The target is a nuclear transport factor 2 family protein from a Planococcus bacterium.

Target sequence: MAIMKTRDFFEQVNQAFLDNDTSFIKENVTEDVVWTMAGEGVIRGKTAFVEFMEKMGMGDDRDGTLTIDNIITEGPQTAVIGKMTGTMEGTMKTYLYCDIYLLDEQQNGKIKELTSFVTEMKE

Starting minibinder: SRQERFERIIDIMREVLREHGGKLGMYEVLRLLNHISKVLARDGSGNPDRLDEADEELVRDAVREFIADKRARQ

Structure prediction before any mutation:
């Protein structure tokens, strides 16, 4: 009997990132969480994760849209796949994203690892 | 190191945001990082572990341009 998170949970995580809801993040990640931004870098620990959000993001991301197109779960890992849009260099662009969550069953399904992939879609 | 390079990019982004009073959502940060990586690959030194002074100016310019474009659309 594995801890399963629903689409609604991952919608809530996405909304927390849009709103910079650090309280939701604090409640739903482990103390030793690791956030890997693939090809870019790594943020380790809940304190650093929250601090990153506070330093960079306490803003309103209203430039575009964010959707979940598919969710694929294998054991304790869930891949959330979707698209986001936003303006870059004066042009609205579409990006494909994949966020891969590793949930910690011992901590009631808190996020232990997050790996984020983002790539611009060709027209 | 590659991680030190990343942390420097984040520091520069923070510096420019403070200077210009800008705010970014987390998905804007991810998109901007993606763009900065492309700019550095195209025009930068090519060093995967460090930013030289010209690289840092490329990063600052990309962030400044992003903030300016965002304000023009609000």
């Amino acid at each position: 009997m594995a801890i399963m998170k629903t689409r609604d949970f991952f919608e809530q995580v996405n909304q927390a990132f849009l709103d910079n809801d650090t309280s939701f993040i604090k409640e739903n990640v482990t103390e030793d969480v690791v956030w890997t931004m693939a090809g870019e870098g790594v943020i380790r620990g809940k304190t650093a994760f929250v601090e990153f959000m506070e330093k960079m993001g306490m803003g309103d991301d209203r430039d575009g849209t964010l959707t979940i197109d598919n969710i694929i779960t294998e054991g304790p890992q869930t891949a959330v796949i979707g698209k986001m849009t936003g303006t870059m260099e004066g042009t609205m662009k579409t990006y494909l994203y994949c966020d891969i969550y590793l949930l910690d069953e011992q901590q009631n399904g808190k996020i232990k690892e997050l790996t984020s992939f983002v790539t611009e879609m060709k027209e | 190191s590659r991680q030190e390079r990343f942390e420097r990019i984040i520091d520069i982004m923070r510096e420019v945001l403070r200077e210009h009073g800008g705010k970014l959502g987390m998905y804007e940060v991810l998109r901007l990082l993606n763009h900065i990586s492309k700019v550095l690959a195209r025009d930068g030194s090519g060093n995967p572990d460090r930013l030289d002074e010209a690289d840092e100016e490329l990063v600052r310019d990309a962030v400044r341009e992003f903030i300016a474009d965002k304000r023009a659309r609000q």

All the structures and binding effects that follow are computed predictions, and none has been measured.

We begin with the starting design as our template, the best design so far. The first mutant is E65R, in the binder's third helix, where the glutamate sits near a like charge, target E89. In silico, this should leave affinity about the same. The arginine hardly reaches E89, so the original repulsion probably costs little.

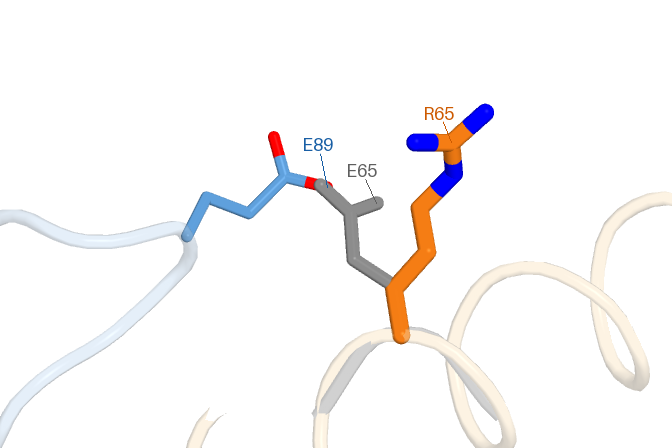
E65R beside target E89, with the old side chain gray, the new one orange and target residues blue. Throughout, dashed lines are the polar contacts of just the one model drawn; the text follows the consensus of the predictions, so the two can differ.

Next is G25T, in the loop before the second helix, where glycine only grazes target N20 and G59. The predicted effect on binding is neutral. Threonine meets target L18, G59 and D60 while binder K23 loses G59, so there seems to be room here but little to gain.

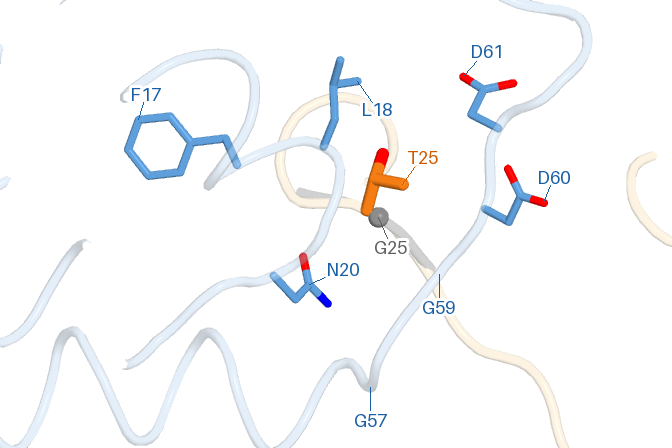
G25T with target L18, G59, D60 and their neighbors.

Over in the first helix, F6Y changes a phenylalanine that lies against target M37, E40 and G41. Modelled binding suffers badly. Tyrosine keeps E40 and G41 but loses M37, and binder L30 slips away from target V118. The added hydroxyl may prevent the ring from settling against the methionine.

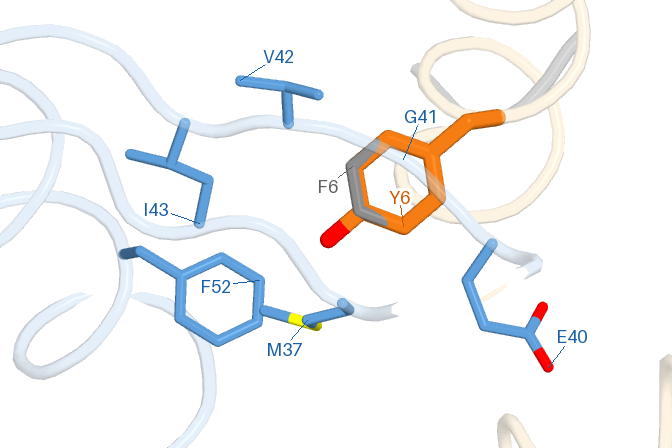
F6Y with target M37, E40, G41 and nearby residues.

F6N puts a small polar side chain in place of that same ring. Here the prediction is that binding goes sharply down. Asparagine hydrogen bonds to the backbone of target E40 but leaves M37 and G41, and binder Q3 loses its hydrogen bond to target V42. A polar contact apparently cannot replace the ring's broad nonpolar surface.

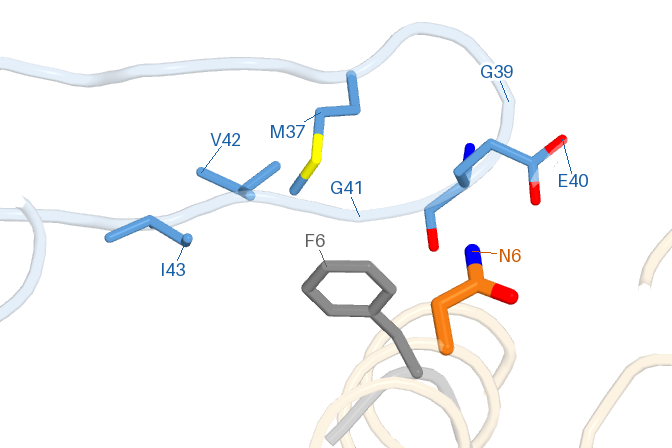
F6N with target M37, E40, G41 and nearby residues.

Now we take R14D, R31M and K70L together, one in each helix. R14 rests against the like-charged target K55. R31 forms a salt bridge with target D61 and lies across M84, G86 and Y95, while K70 hydrogen bonds to the backbone of target D60. Placed in the template, the set shifts predicted binding unfavorably. D14 still touches K55 and M31 keeps the arginine's packing, but the D61 bridge and D60 hydrogen bond are gone. Those losses may matter, though we cannot separate the substitutions.

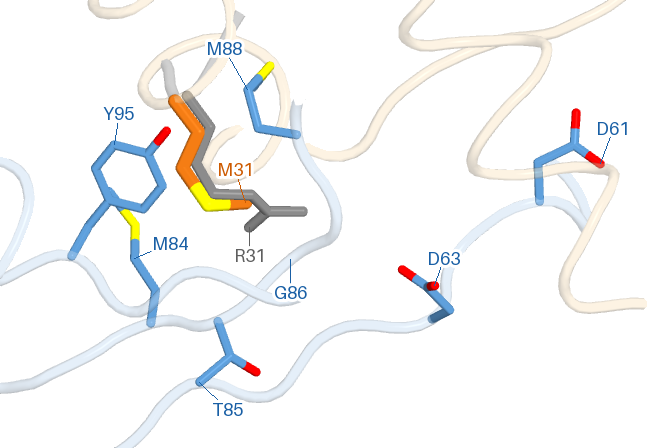
R31M with target D61, M84, G86, Y95 and their neighbors.

Another mutant combines R2Q, F6M and K38R. R2 only brushes target E40, F6 covers target M37, E40 and G41, and K38, in the second helix, pairs with target E120. Following these substitutions, the binder is expected to bind much more weakly. Q2 stays peripheral, and R38 keeps the salt bridge but approaches positive target K122. M6 touches V42 and misses M37. That contact also disappears with tyrosine and asparagine, which makes position 6 the likely, though unproven, cause.

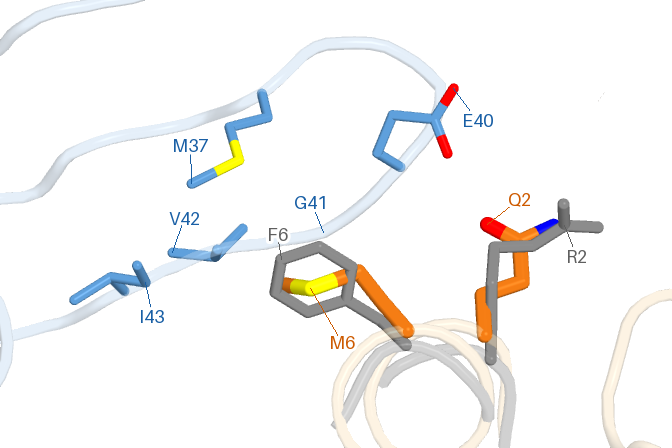
F6M and R2Q with target M37, E40, G41, V42 and I43.

We turn to M13I, L24S and K70H. M13, in the first helix, skims target M56, loop residue L24 shares a backbone hydrogen bond with M56, and K70 bonds to the target's D60 backbone. In silico, the combination should lower affinity. I13 now leans on M56, S24 preserves the backbone bond, and H70 trades D60 for contact with target M58. Binder M26 also loses target F52 and M53. This mutant and the earlier one with K70L are both predicted to bind worse, but neither isolates position 70.

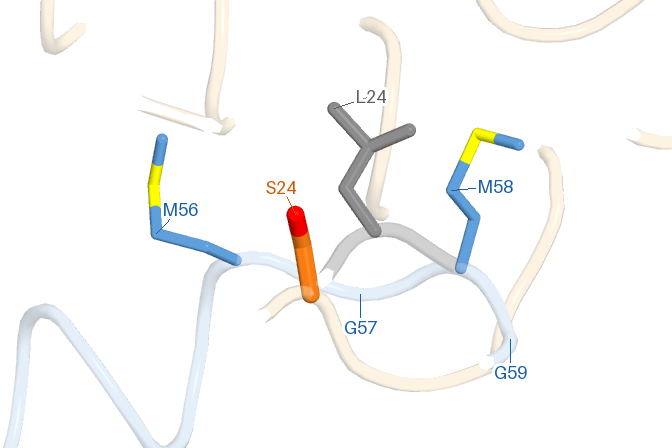
L24S with target M56, G57, M58 and G59.

E28I, in the second helix, replaces a glutamate pressed against the like-charged target D61. The computed effect on binding is detrimental. Isoleucine still touches D61, while binder M26 loses target M56 and binder N34 loses its bond to target V118. Perhaps a branched, nonpolar side chain suits this acidic loop poorly, even though it removes a repulsion.

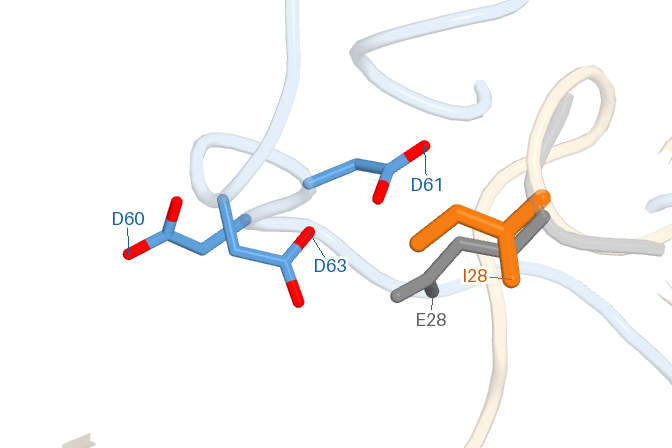
E28I with target D60, D61 and D63.

One turn along, L32V shortens a leucine that has only fleeting contact with target M88. Predicted binding is essentially unaffected. Valine is just as marginal, which suggests that this position contributes little to the interface.

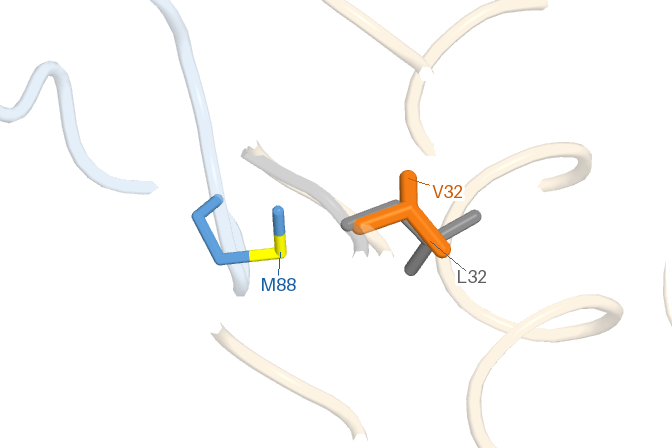
L32V with target M88.

R31L changes the arginine that bridges to target D61 and lies over M84, G86 and Y95. The computed call is that binding stays flat. Leucine gives up D61 and G86 but holds M84 and Y95. The salt bridge therefore looks dispensable, and its loss is unlikely by itself to explain the mutant containing R31M.

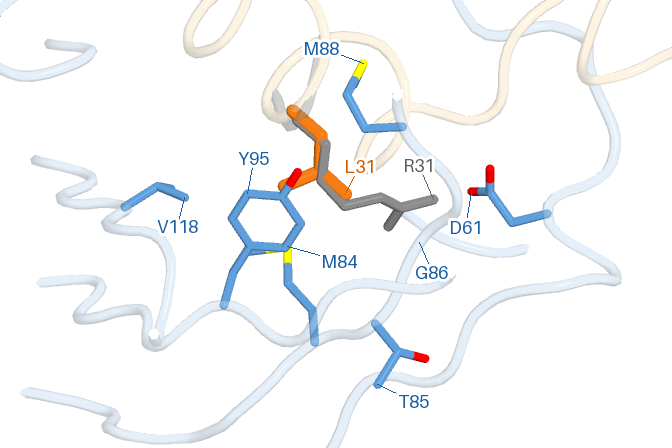
R31L with target D61, M84, Y95 and surrounding residues.

Consider R14F, N34K and D43E. R14 sits against target K55. In the second helix, N34 hydrogen bonds to the backbone of target V118, and D43 has no lasting target contact. Placed in the template, these shift predicted binding favorably. F14 lies against target K55 and M56 without the charge repulsion, K34 forms a salt bridge with target E40, and E43 stays clear of the target. Either the ring or the ion pair could be helping. All three substitutions go forward in the new template.

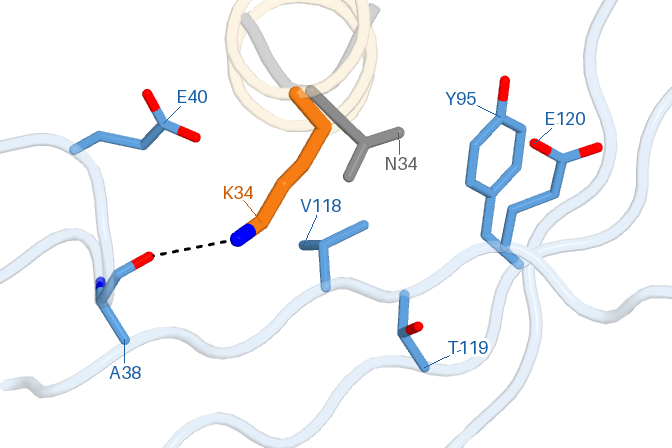
N34K with target E40, V118 and nearby residues.

M26I sits at the start of the second helix, where methionine nestles among target F17, W35, F52 and M53. Following this substitution, the binder is predicted to bind about as strongly as before. Isoleucine reaches the same residues, so this hydrophobic pocket seems tolerant of side-chain shape.

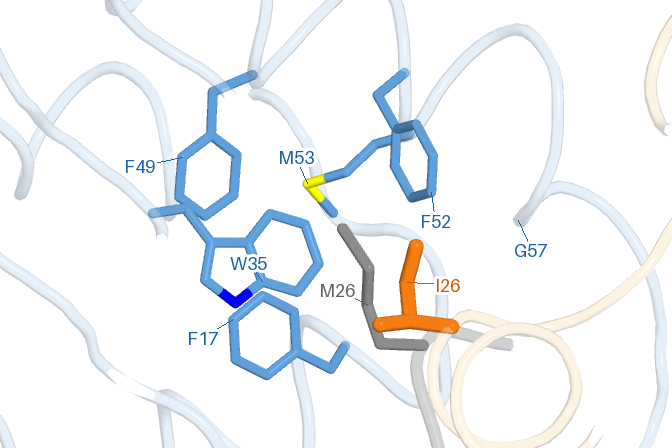
M26I with target F17, W35, F52, M53 and their neighbors.

Next come F14W, R31A and R73E. F14 touches target K55 and M56, and R31 covers target M84, G86 and Y95. R73, at the end of the third helix, contacts target D63 and hydrogen bonds to T87 and the G90 backbone. In silico, this mutant should have much lower affinity. W14 adds target F52, A31 keeps only Y95, and E73 moves to target T91 and a salt bridge with K93. Since leucine is tolerated at 31, alanine may simply be too small, but the bulkier ring or the charge reversal could also be responsible.

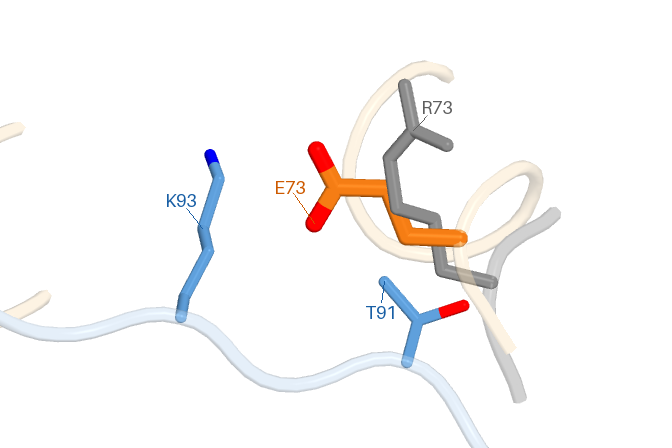
R73E with target T91 and K93, the old binder laid onto the new pose.

I10V trims a first-helix isoleucine that rests on target F52. The predicted effect on binding is favorable. Valine keeps F52 and no new contact appears, so the contacts do not explain the gain, although a smaller side chain may fit more comfortably. V10 joins the template.

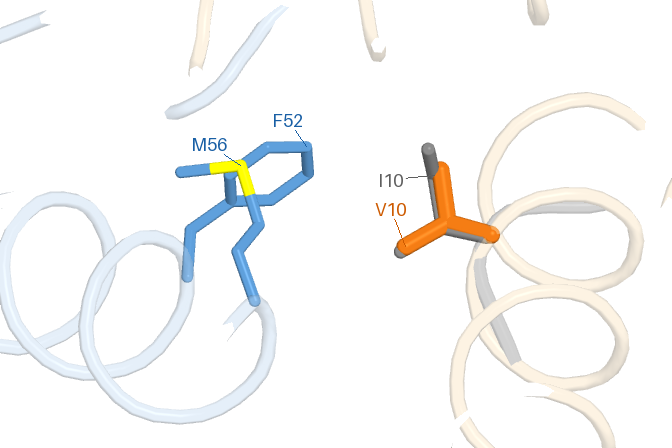
I10V with target F52 and M56.

M26K introduces a charge where methionine now touches target F17, W35, M53 and M56 and shares a backbone hydrogen bond with F17. Modelled binding is about unchanged. Lysine loses M53 and that bond, but its chain still runs along F17, W35 and M56, and its tip pairs with target D99. The salt bridge may just repay the cost of burying a charge. The template keeps methionine.

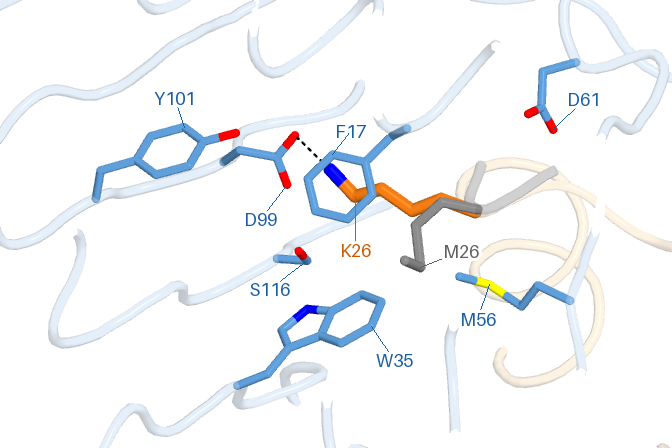
M26K with target F17, W35, M56, D99 and nearby residues.

K34N restores the starting residue in place of a lysine that, in this template, hydrogen bonds to the backbone of target V118. The prediction here is that binding goes down. Asparagine makes only glancing contact with target E40, V118 and their neighbors. This isolates position 34 and suggests that lysine contributes to the earlier gain, probably because it can reach either backbone oxygens or E40.

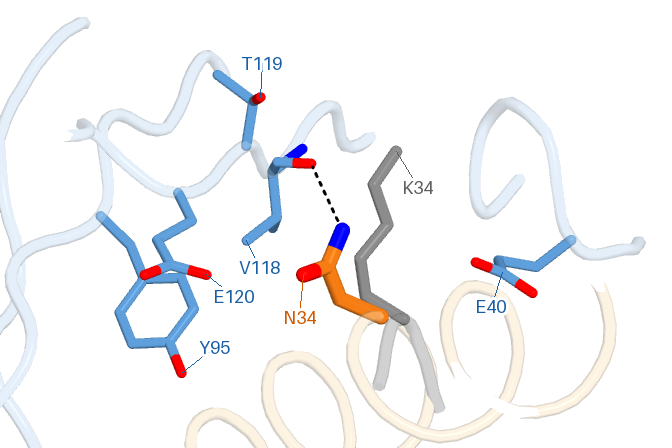
K34N with target E40, Y95, V118, T119 and E120.

Next door, L33A shrinks a leucine that only grazes target M37 and E40. Placed in the template, it leaves predicted binding about where it is. Alanine sits against E40, and contacts with target M56 reshuffle among other binder residues. The leucine's bulk appears unnecessary.

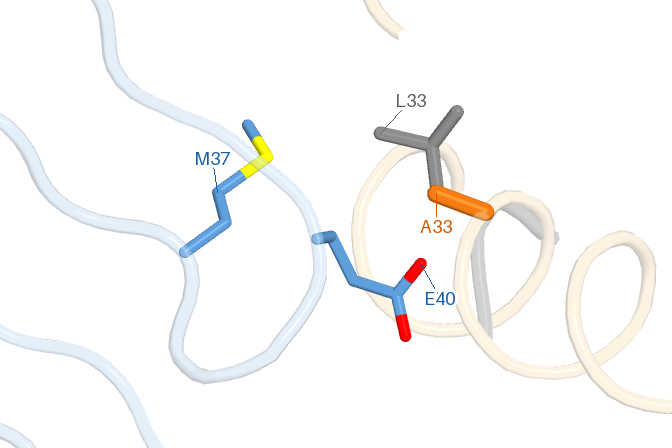
L33A with target M37 and E40.

Now take D11E, G22A and M26K. D11, in the first helix, has no persistent target contact, loop residue G22 brushes target M56, and M26 occupies the pocket by target F17 and W35. Following these substitutions, the binder is predicted to bind more strongly. K26 again pairs with target D99, while neither E11 nor A22 holds on to the target. The binder's loop shifts, bringing K23 against target M56 and moving the backbone bond of L24 from M56 to G57. Since M26K alone is neutral in the predictions, the gain seems to need one or both companions, perhaps through their effect on the binder's own shape. All three are kept.

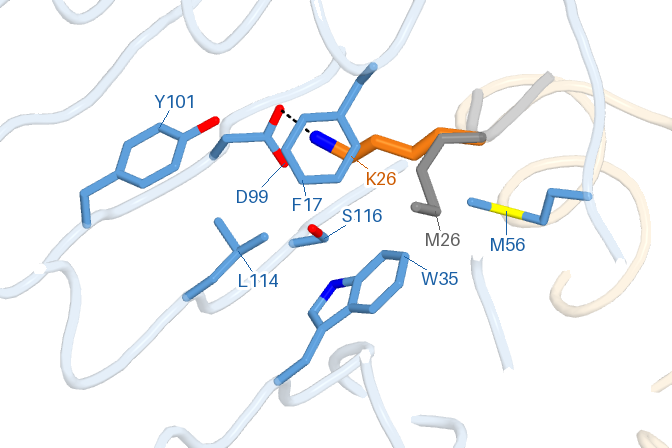
M26K with target F17, W35, M56, D99 and surrounding residues.

That mutant is the best overall. It carries I10V, D11E, R14F, G22A, M26K, N34K and D43E, has a confidently modelled interface, and is predicted to bind far better than the starting design.

Final sequence: SRQERFERIVEIMFEVLREHGAKLGKYEVLRLLKHISKVLAREGSGNPDRLDEADEELVRDAVREFIADKRARQ

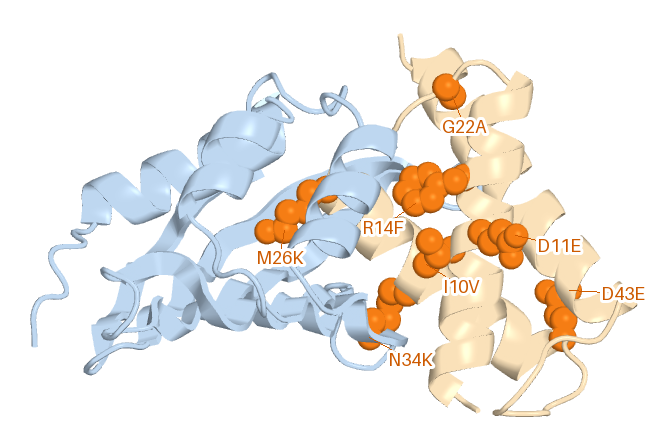
The final complex, with the target pale blue, the binder pale orange and the side chains that differ from the start as orange spheres.

So what does this target want? The predictions favor phenylalanine at binder position 6, against target M37, E40 and G41. They also favor a compact valine at 10 against target F52, and the best design has phenylalanine beside it at 14, covering target F52, K55 and M56.

Along the second helix, position 26 accepts methionine, isoleucine or lysine in the pocket by target F17 and W35, with lysine reaching D99. Position 31 appears to need enough length to cover target M84 and Y95, with or without a charge. At 34, the predictions prefer lysine, near target E40. Binder Y27, V29 and L30 also supply aromatic and nonpolar packing in the modelled interface, although they are never varied. Positions 25, 32, 33 and 65 tolerate the substitutions tried.

The predictions argue against replacing F6, putting isoleucine at 28 beside target D61, or returning to asparagine at 34. They also give weaker grounds, from combined substitutions only, for keeping K70 and R73 and avoiding alanine at 31.